# Substitutions in a minibinder against a Listeria booriae CPCC protein

The target was the cysteine-rich CPCC domain-containing protein from Listeria booriae.

Target sequence: MEREKALSQISKFQVEKLSPEERESLILDWWGIDEDDIEYMRLPIELREEVKSCDSPRSNVMNVKYNPLLVEAVKHQYIGVKNSYLANYLSSLLGRKIDVIGDEDVLLECFCCHYLTIKERGNYEICAVCGWEDDGSNNKEIYSNANHMTLSEGQFNFQKKHHSMKTMDLETSLKIREKYFWLNSMQ

Starting binder sequence: VEELMERLAQPNPTPEQRQENADLATEYGIPPEILRHIARRASRLARRGKQKRLRKYLKLRLRAAAR

The two are predicted to dock like this:
Amino acid sequence: MEREKALSQISKFQVEKLSPEERESLILDWWGIDEDDIEYMRLPIELREEVKSCDSPRSNVMNVKYNPLLVEAVKHQYIGVKNSYLANYLSSLLGRKIDVIGDEDVLLECFCCHYLTIKERGNYEICAVCGWEDDGSNNKEIYSNANHMTLSEGQFNFQKKHHSMKTMDLETSLKIREKYFWLNSMQ
Amino acid sequence: VEELMERLAQPNPTPEQRQENADLATEYGIPPEILRHIARRASRLARRGKQKRLRKYLKLRLRAAAR
Repeated sequence: MEREKALSQISKFQVEKLSPEERESLILDWWGIDEDDIEYMRLPIELREEVKSCDSPRSNVMNVKYNPLLVEAVKHQYIGVKNSYLANYLSSLLGRKIDVIGDEDVLLECFCCHYLTIKERGNYEICAVCGWEDDGSNNKEIYSNANHMTLSEGQFNFQKKHHSMKTMDLETSLKIREKYFWLNSMQ
Repeated sequence: VEELMERLAQPNPTPEQRQENADLATEYGIPPEILRHIARRASRLARRGKQKRLRKYLKLRLRAAAR
């Protein structure tokens, strides 16, 4: 299965599981997209016209007419996720072995945990694996105001937290790490 | 709300500016976690030069958060 088709199926499934609060947050975050955004051009024409002409959603956030926007928002969250992770998840959903093929996104290294999770350097993105807020610095000794510690301290806390993590927290952490490439495992 | 919109449109706030923005958001009843979310997304839009999208985003999210 091509990566784009896999992302579409997974994202449609995820959209059905969103709470009203999660739906509102994503709809409001993405309401400002326009003709310069590829995600806008993928929307049905009626939804594009509403996004363009209205300052806010005209209907309740649970209205299914917003699902195409939510699908695009959820697909965006899978940027940098490995084909192997998508294949395992989709196989579990469909009850049969599904392979995922196609080009994966090449992201930037998080300087704290060394997973490839950062779309744009120095934009204060939160690393999906370790929670480090990327201020663009790779200097271990400079205090990061965004993170309230030095990078060296963040790196140490990441290694120590993994070592001492409880079973439930460890399981969640391992699932997140399965999503992303690690710097020394580029294949 | 307009003052906070102008402040959050800046792509690289200093620690002092972030504190001032937080104090102002508190006056409008905006929860700190919501402000942090809005500020991060606004900063990325500003750095990418998405000024039209940035203004629409800030107007929408700040008015919704101040309810």

All structures and binding outcomes described here were computed, not measured in a laboratory.

1. The first candidate combined M5E in binder helix 1 with Y57F in helix 4, and predicted affinity rose. Position 5 had no stable target contact before or after. F57 still lay against target D29 but lacked the tyrosine's hydrogen bond to it, suggesting that the hydroxyl was dispensable. Neither substitution could be credited separately, and both were carried forward in the new parent.

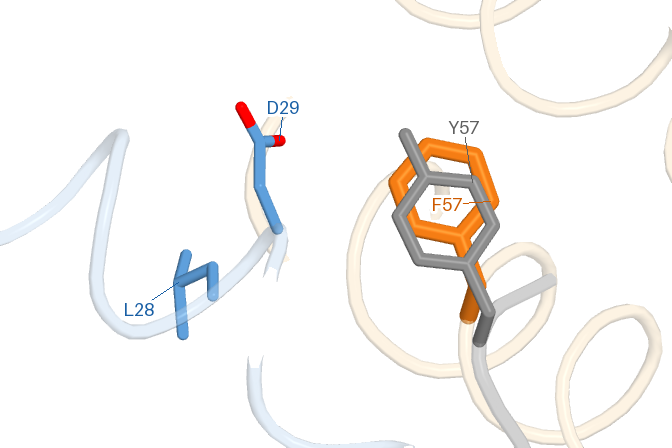
Y57F near target L28 and D29, with the old side chain in gray, the new one in orange and target residues in blue. Throughout, dashed lines are the polar contacts of just the one model drawn; some don't hold up in repeat predictions, and the text doesn't count them.

2. R61W, in helix 4, left predicted affinity about the same. The arginine had formed a salt bridge with target D29, hydrogen-bonded to S25 and touched L28. The tryptophan rested against S25 and L28 and hydrogen-bonded to D29, apparently an even trade of charge pairing for ring packing. The parent was retained.

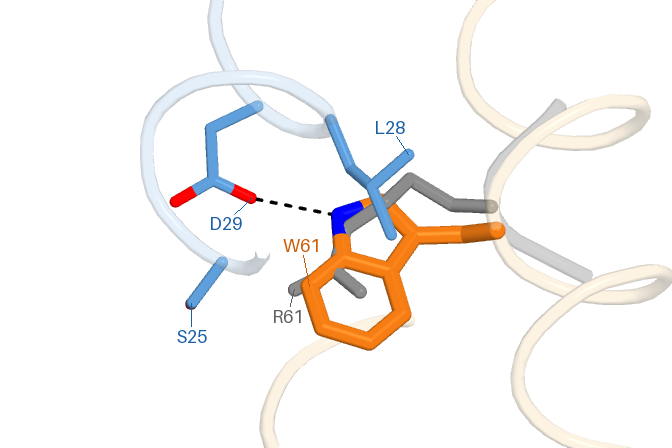
R61W with target S25, L28 and D29.

3. With H37R in helix 3 and L60R in helix 4, the candidate came out far behind in the prediction and was dropped. Position 37 exchanged its contacts with target D29 for a hydrogen bond to S25. Binder L60 had nestled against target L28, W31 and S56, whereas R60 brought a charge to this partly nonpolar patch and bonded to the target backbone. The pose shifted, and either substitution could have been responsible.

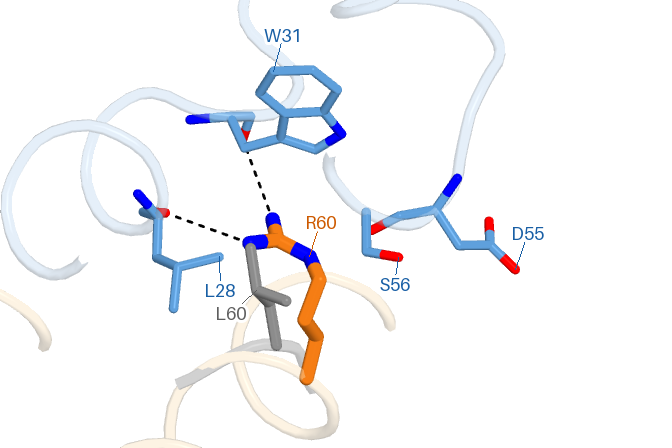
L60R with target L28, W31, D55 and S56.

4. The calculation disfavored K56R, in helix 4. The lysine had lain along target W31, G32 and D55 while hydrogen-bonding to the backbone of V51 and C54. Arginine added backbone bonds to W31 and K52 but lost the packing against W31 and G32. The binder also moved, separating its R40 from target I126 and E133. The slimmer lysine seemed to fit better and was kept.

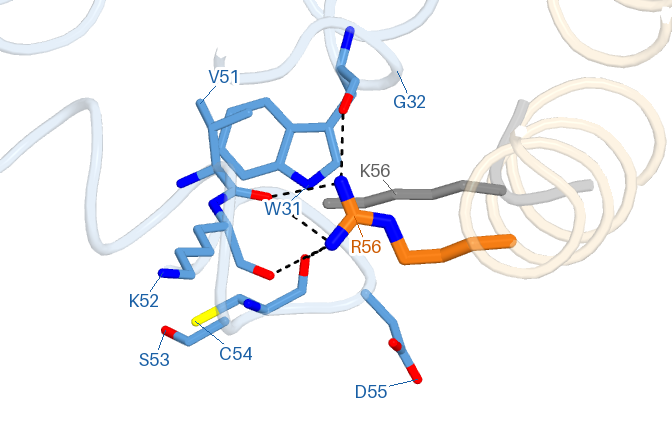
K56R with target W31, G32 and V51 through D55.

5. H37Y made the binder much less likely to bind, by the model, and was rejected. Tyrosine preserved the hydrogen bond to target D29 but no longer packed against it, and contacts rearranged farther along binder helix 3. The longer ring may have been unable to make that bond without disturbing the fit.

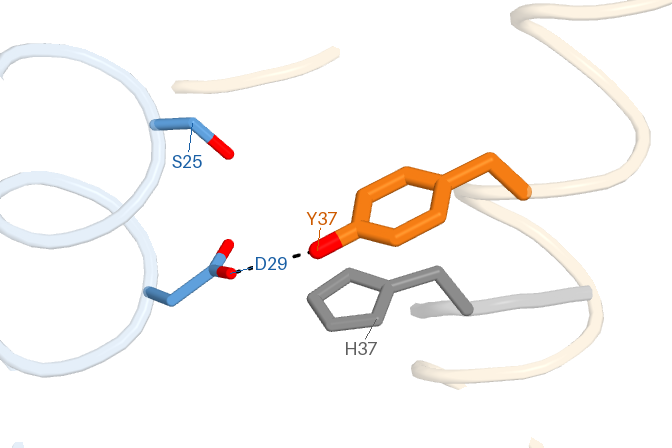
H37Y with target S25 and D29.

6. Predicted affinity fell when R47M, in helix 3, was paired with L60I. M47 kept the arginine's contact with target N123 but lost Y124, while I60 stayed against target L28 and W31 and touched D55 instead of S56. Either the lost contact with the tyrosine or the altered branching at position 60 could explain the decline. Neither substitution was kept.

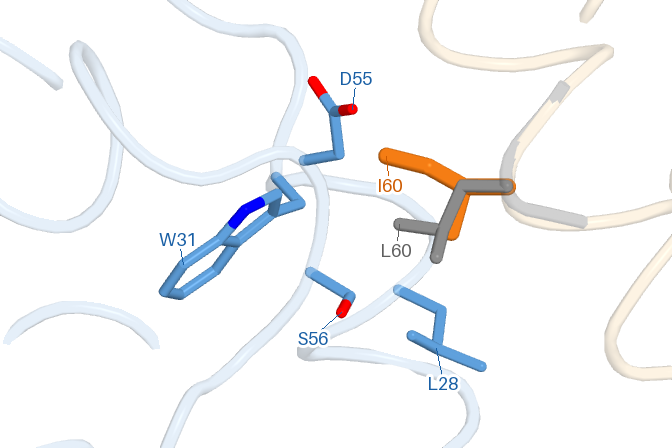
L60I with target L28, W31, D55 and S56.

7. The helix 3 pair H37Y and R41I was strongly disfavored by the calculation and discarded. Y37 again only hydrogen-bonded to target D29. Binder R41 had touched D29 and bonded to its backbone, but the short, nonpolar isoleucine made no lasting contact. Because H37Y alone had caused a large decline, the cost of R41I remained unclear.

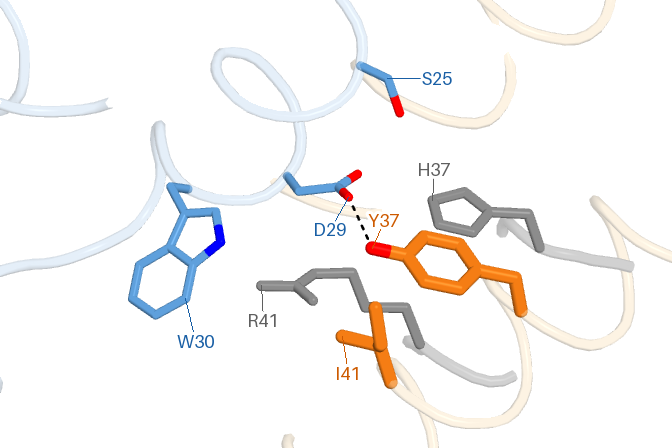
H37Y and R41I with target S25, D29 and W30.

8. A candidate carrying F57L and L60F came out far behind in the prediction, leaving the parent unchanged. In the parent, F57 met target D29, and L60 met target L28, W31 and S56. The candidate could not be placed reliably on the target, so no new contacts were available to explain the result.

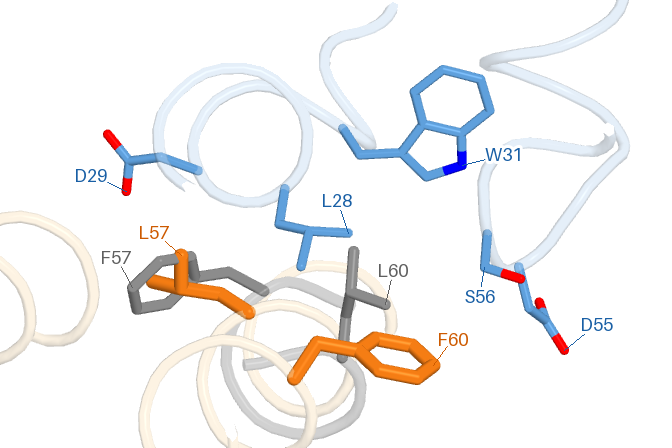
F57L and L60F with target L28, D29, W31, D55 and S56.

9. With H37Q and R48M, both in helix 3, predicted affinity fell sharply, and the pair was dropped. Neither new side chain held a target contact. Binder H37 had bonded to and packed against target D29, whereas R48 had only grazed target E120 and N123. Position 37 was therefore the likelier cause, although it was not isolated.

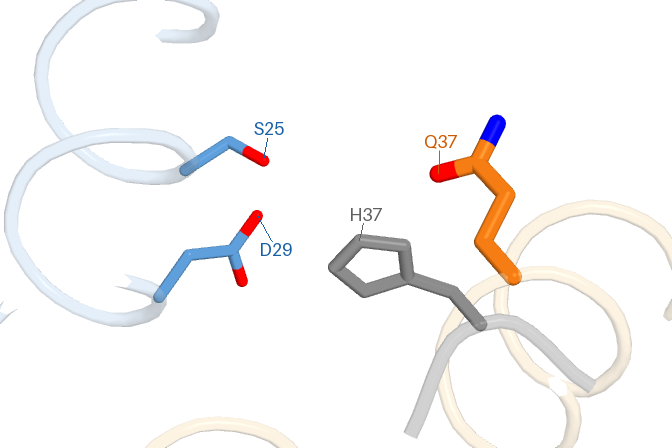
H37Q with target S25 and D29.

10. K59I, in helix 4, left the candidate less likely to bind, by the model. The lysine had only brushed target D55, and isoleucine lost even that. The salt bridge from binder R40 to target E133 also disappeared. A positive charge near the acidic D55 may have helped even without close contact. K59 was retained.

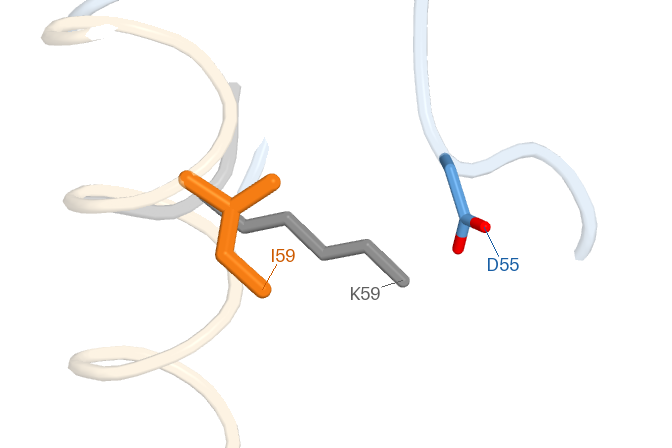
K59I with target D55.

11. F57M came out behind in the prediction and was not adopted. Methionine lay against target D29 just as phenylalanine had, so the contacts did not explain the loss. A rigid ring may have offered a better packing surface than a flexible chain.

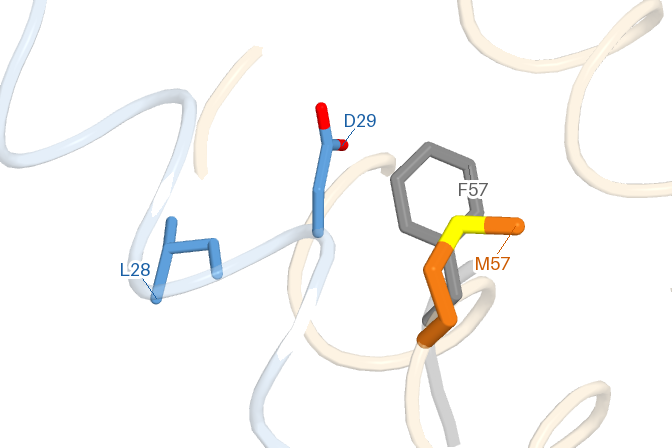
F57M with target L28 and D29.

12. L60V together with R61W was favored by the calculation. The smaller valine kept the leucine's contacts with target L28, W31 and S56. W61 covered target S25 and L28 and replaced the salt bridge to D29 with a hydrogen bond. The pose shifted: binder R41 now formed a salt bridge with D29, and binder R44 replaced R40 against target I126 and E133. Since R61W alone had been neutral, the gain presumably depended on valine, perhaps because it let the helix settle differently with the bulky tryptophan. This candidate became the parent.

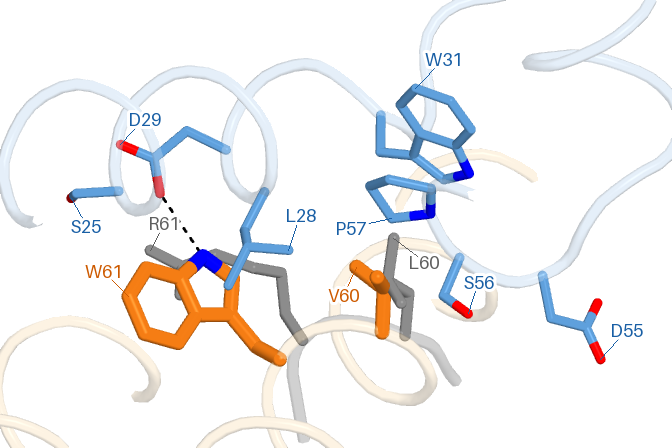
L60V and R61W with target S25, L28, D29, W31 and D55 through P57.

13. F57R and K59Y were introduced together, and predicted affinity fell steeply. The parent's F57 had rested on target D29 and its K59 on target D55. The substitutions swapped aromatic and charged character at these positions, but the modelled pose was too uncertain to show what either did. Both were discarded.

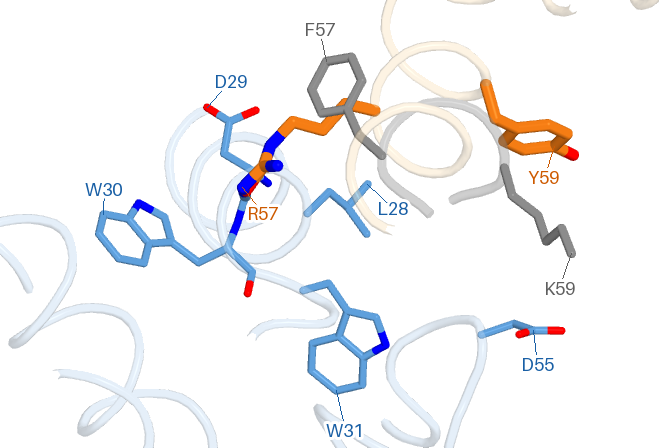
F57R and K59Y with target L28, D29, W30, W31 and D55.

14. H37R on its own was disfavored by the calculation. Arginine replaced the histidine's hydrogen bond to target D29 with a salt bridge and also bonded to target S25. However, binder R41 lost its own salt bridge to D29, suggesting that the arginines competed for the same carboxylate. H37 stayed.

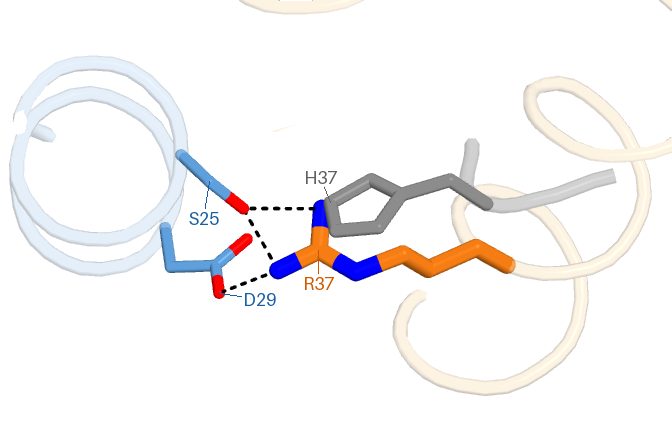
H37R with target S25 and D29.

15. The K59R candidate came out about level with the parent in the prediction. Arginine kept the contact with target D55 and added a salt bridge to it. Taken with K59I, this suggested that either long, positive side chain would serve here. The substitution was not carried forward.

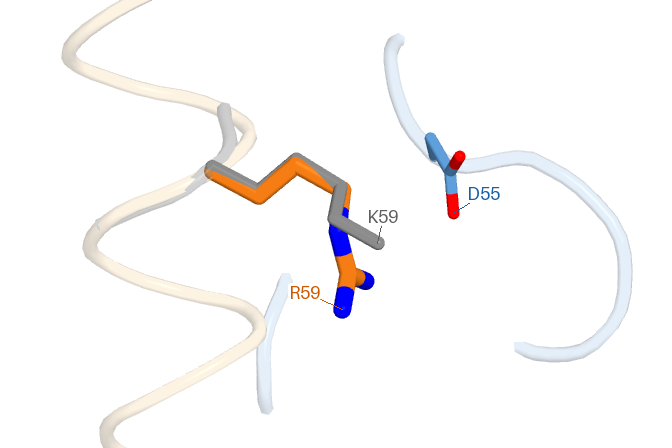
K59R with target D55.

16. V1M, at the binder's N-terminus, came out ahead in the prediction and was taken into the parent. Neither valine nor methionine made a persistent contact with the target, so the interface offered no explanation.

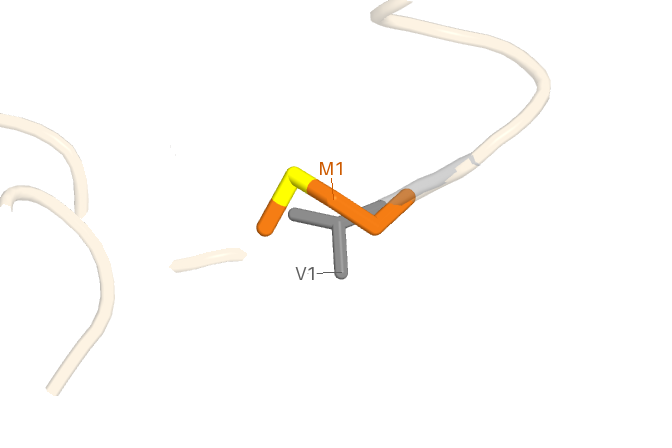
V1M, with no target residue near enough to be drawn.

17. Combining H37R with K59R made the candidate far less likely to bind, by the model, and it was rejected. R59 formed a salt bridge with target D55, where lysine had simply packed. R37 lost the histidine's hydrogen bond to target D29 and only skimmed S25. The single substitutions on the previous parent pointed to H37R as the probable main cause.

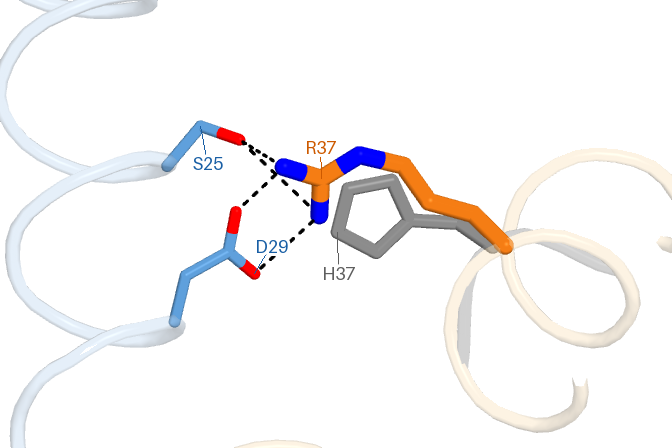
H37R with target S25 and D29, the old binder superimposed on the new pose.

The best design was candidate 16, which carried V1M, M5E, Y57F, L60V and R61W. It came out far ahead of the starting binder in the prediction, and its interface was modelled with confidence.

Final binder sequence: MEELEERLAQPNPTPEQRQENADLATEYGIPPEILRHIARRASRLARRGKQKRLRKFLKVWLRAAAR

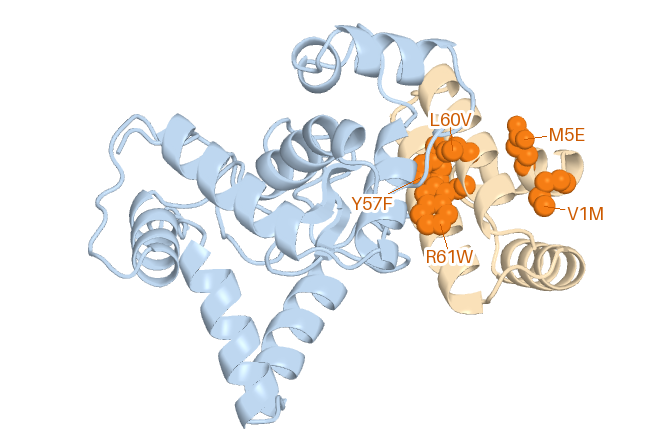
The final complex, with the target in pale blue, the binder in pale orange and side chains that differ from the start as orange spheres.

Overall, the predictions favored a binder whose helices 3 and 4 surrounded target D29, with a hydrogen-bonding histidine at 37, a salt-bridging arginine at 41, a phenylalanine ring at 57 and a tryptophan at 61. The tryptophan was favored only alongside a small, nonpolar valine at 60, which faced target W31 and S56. Lysine was preferred at 56, between target W31, G32 and the V51 backbone, while lysine or arginine suited position 59 beside target D55.

Basic side chains carried the rest of the modelled interface, although none was tested singly. Binder R44, R47 and R48 gathered around target Y124, and binder K52, R53 and R63 paired with target D34, D37 and D55, respectively. The calculations argued against replacing H37 with tyrosine, arginine or glutamine, giving up the ring at 57, enlarging K56 to arginine or removing the charge at 59. Arginine, isoleucine and phenylalanine at 60 appeared only in disfavored pairs. Extra hydrogen bonds or salt bridges did not by themselves raise predicted affinity, particularly when they displaced existing contacts.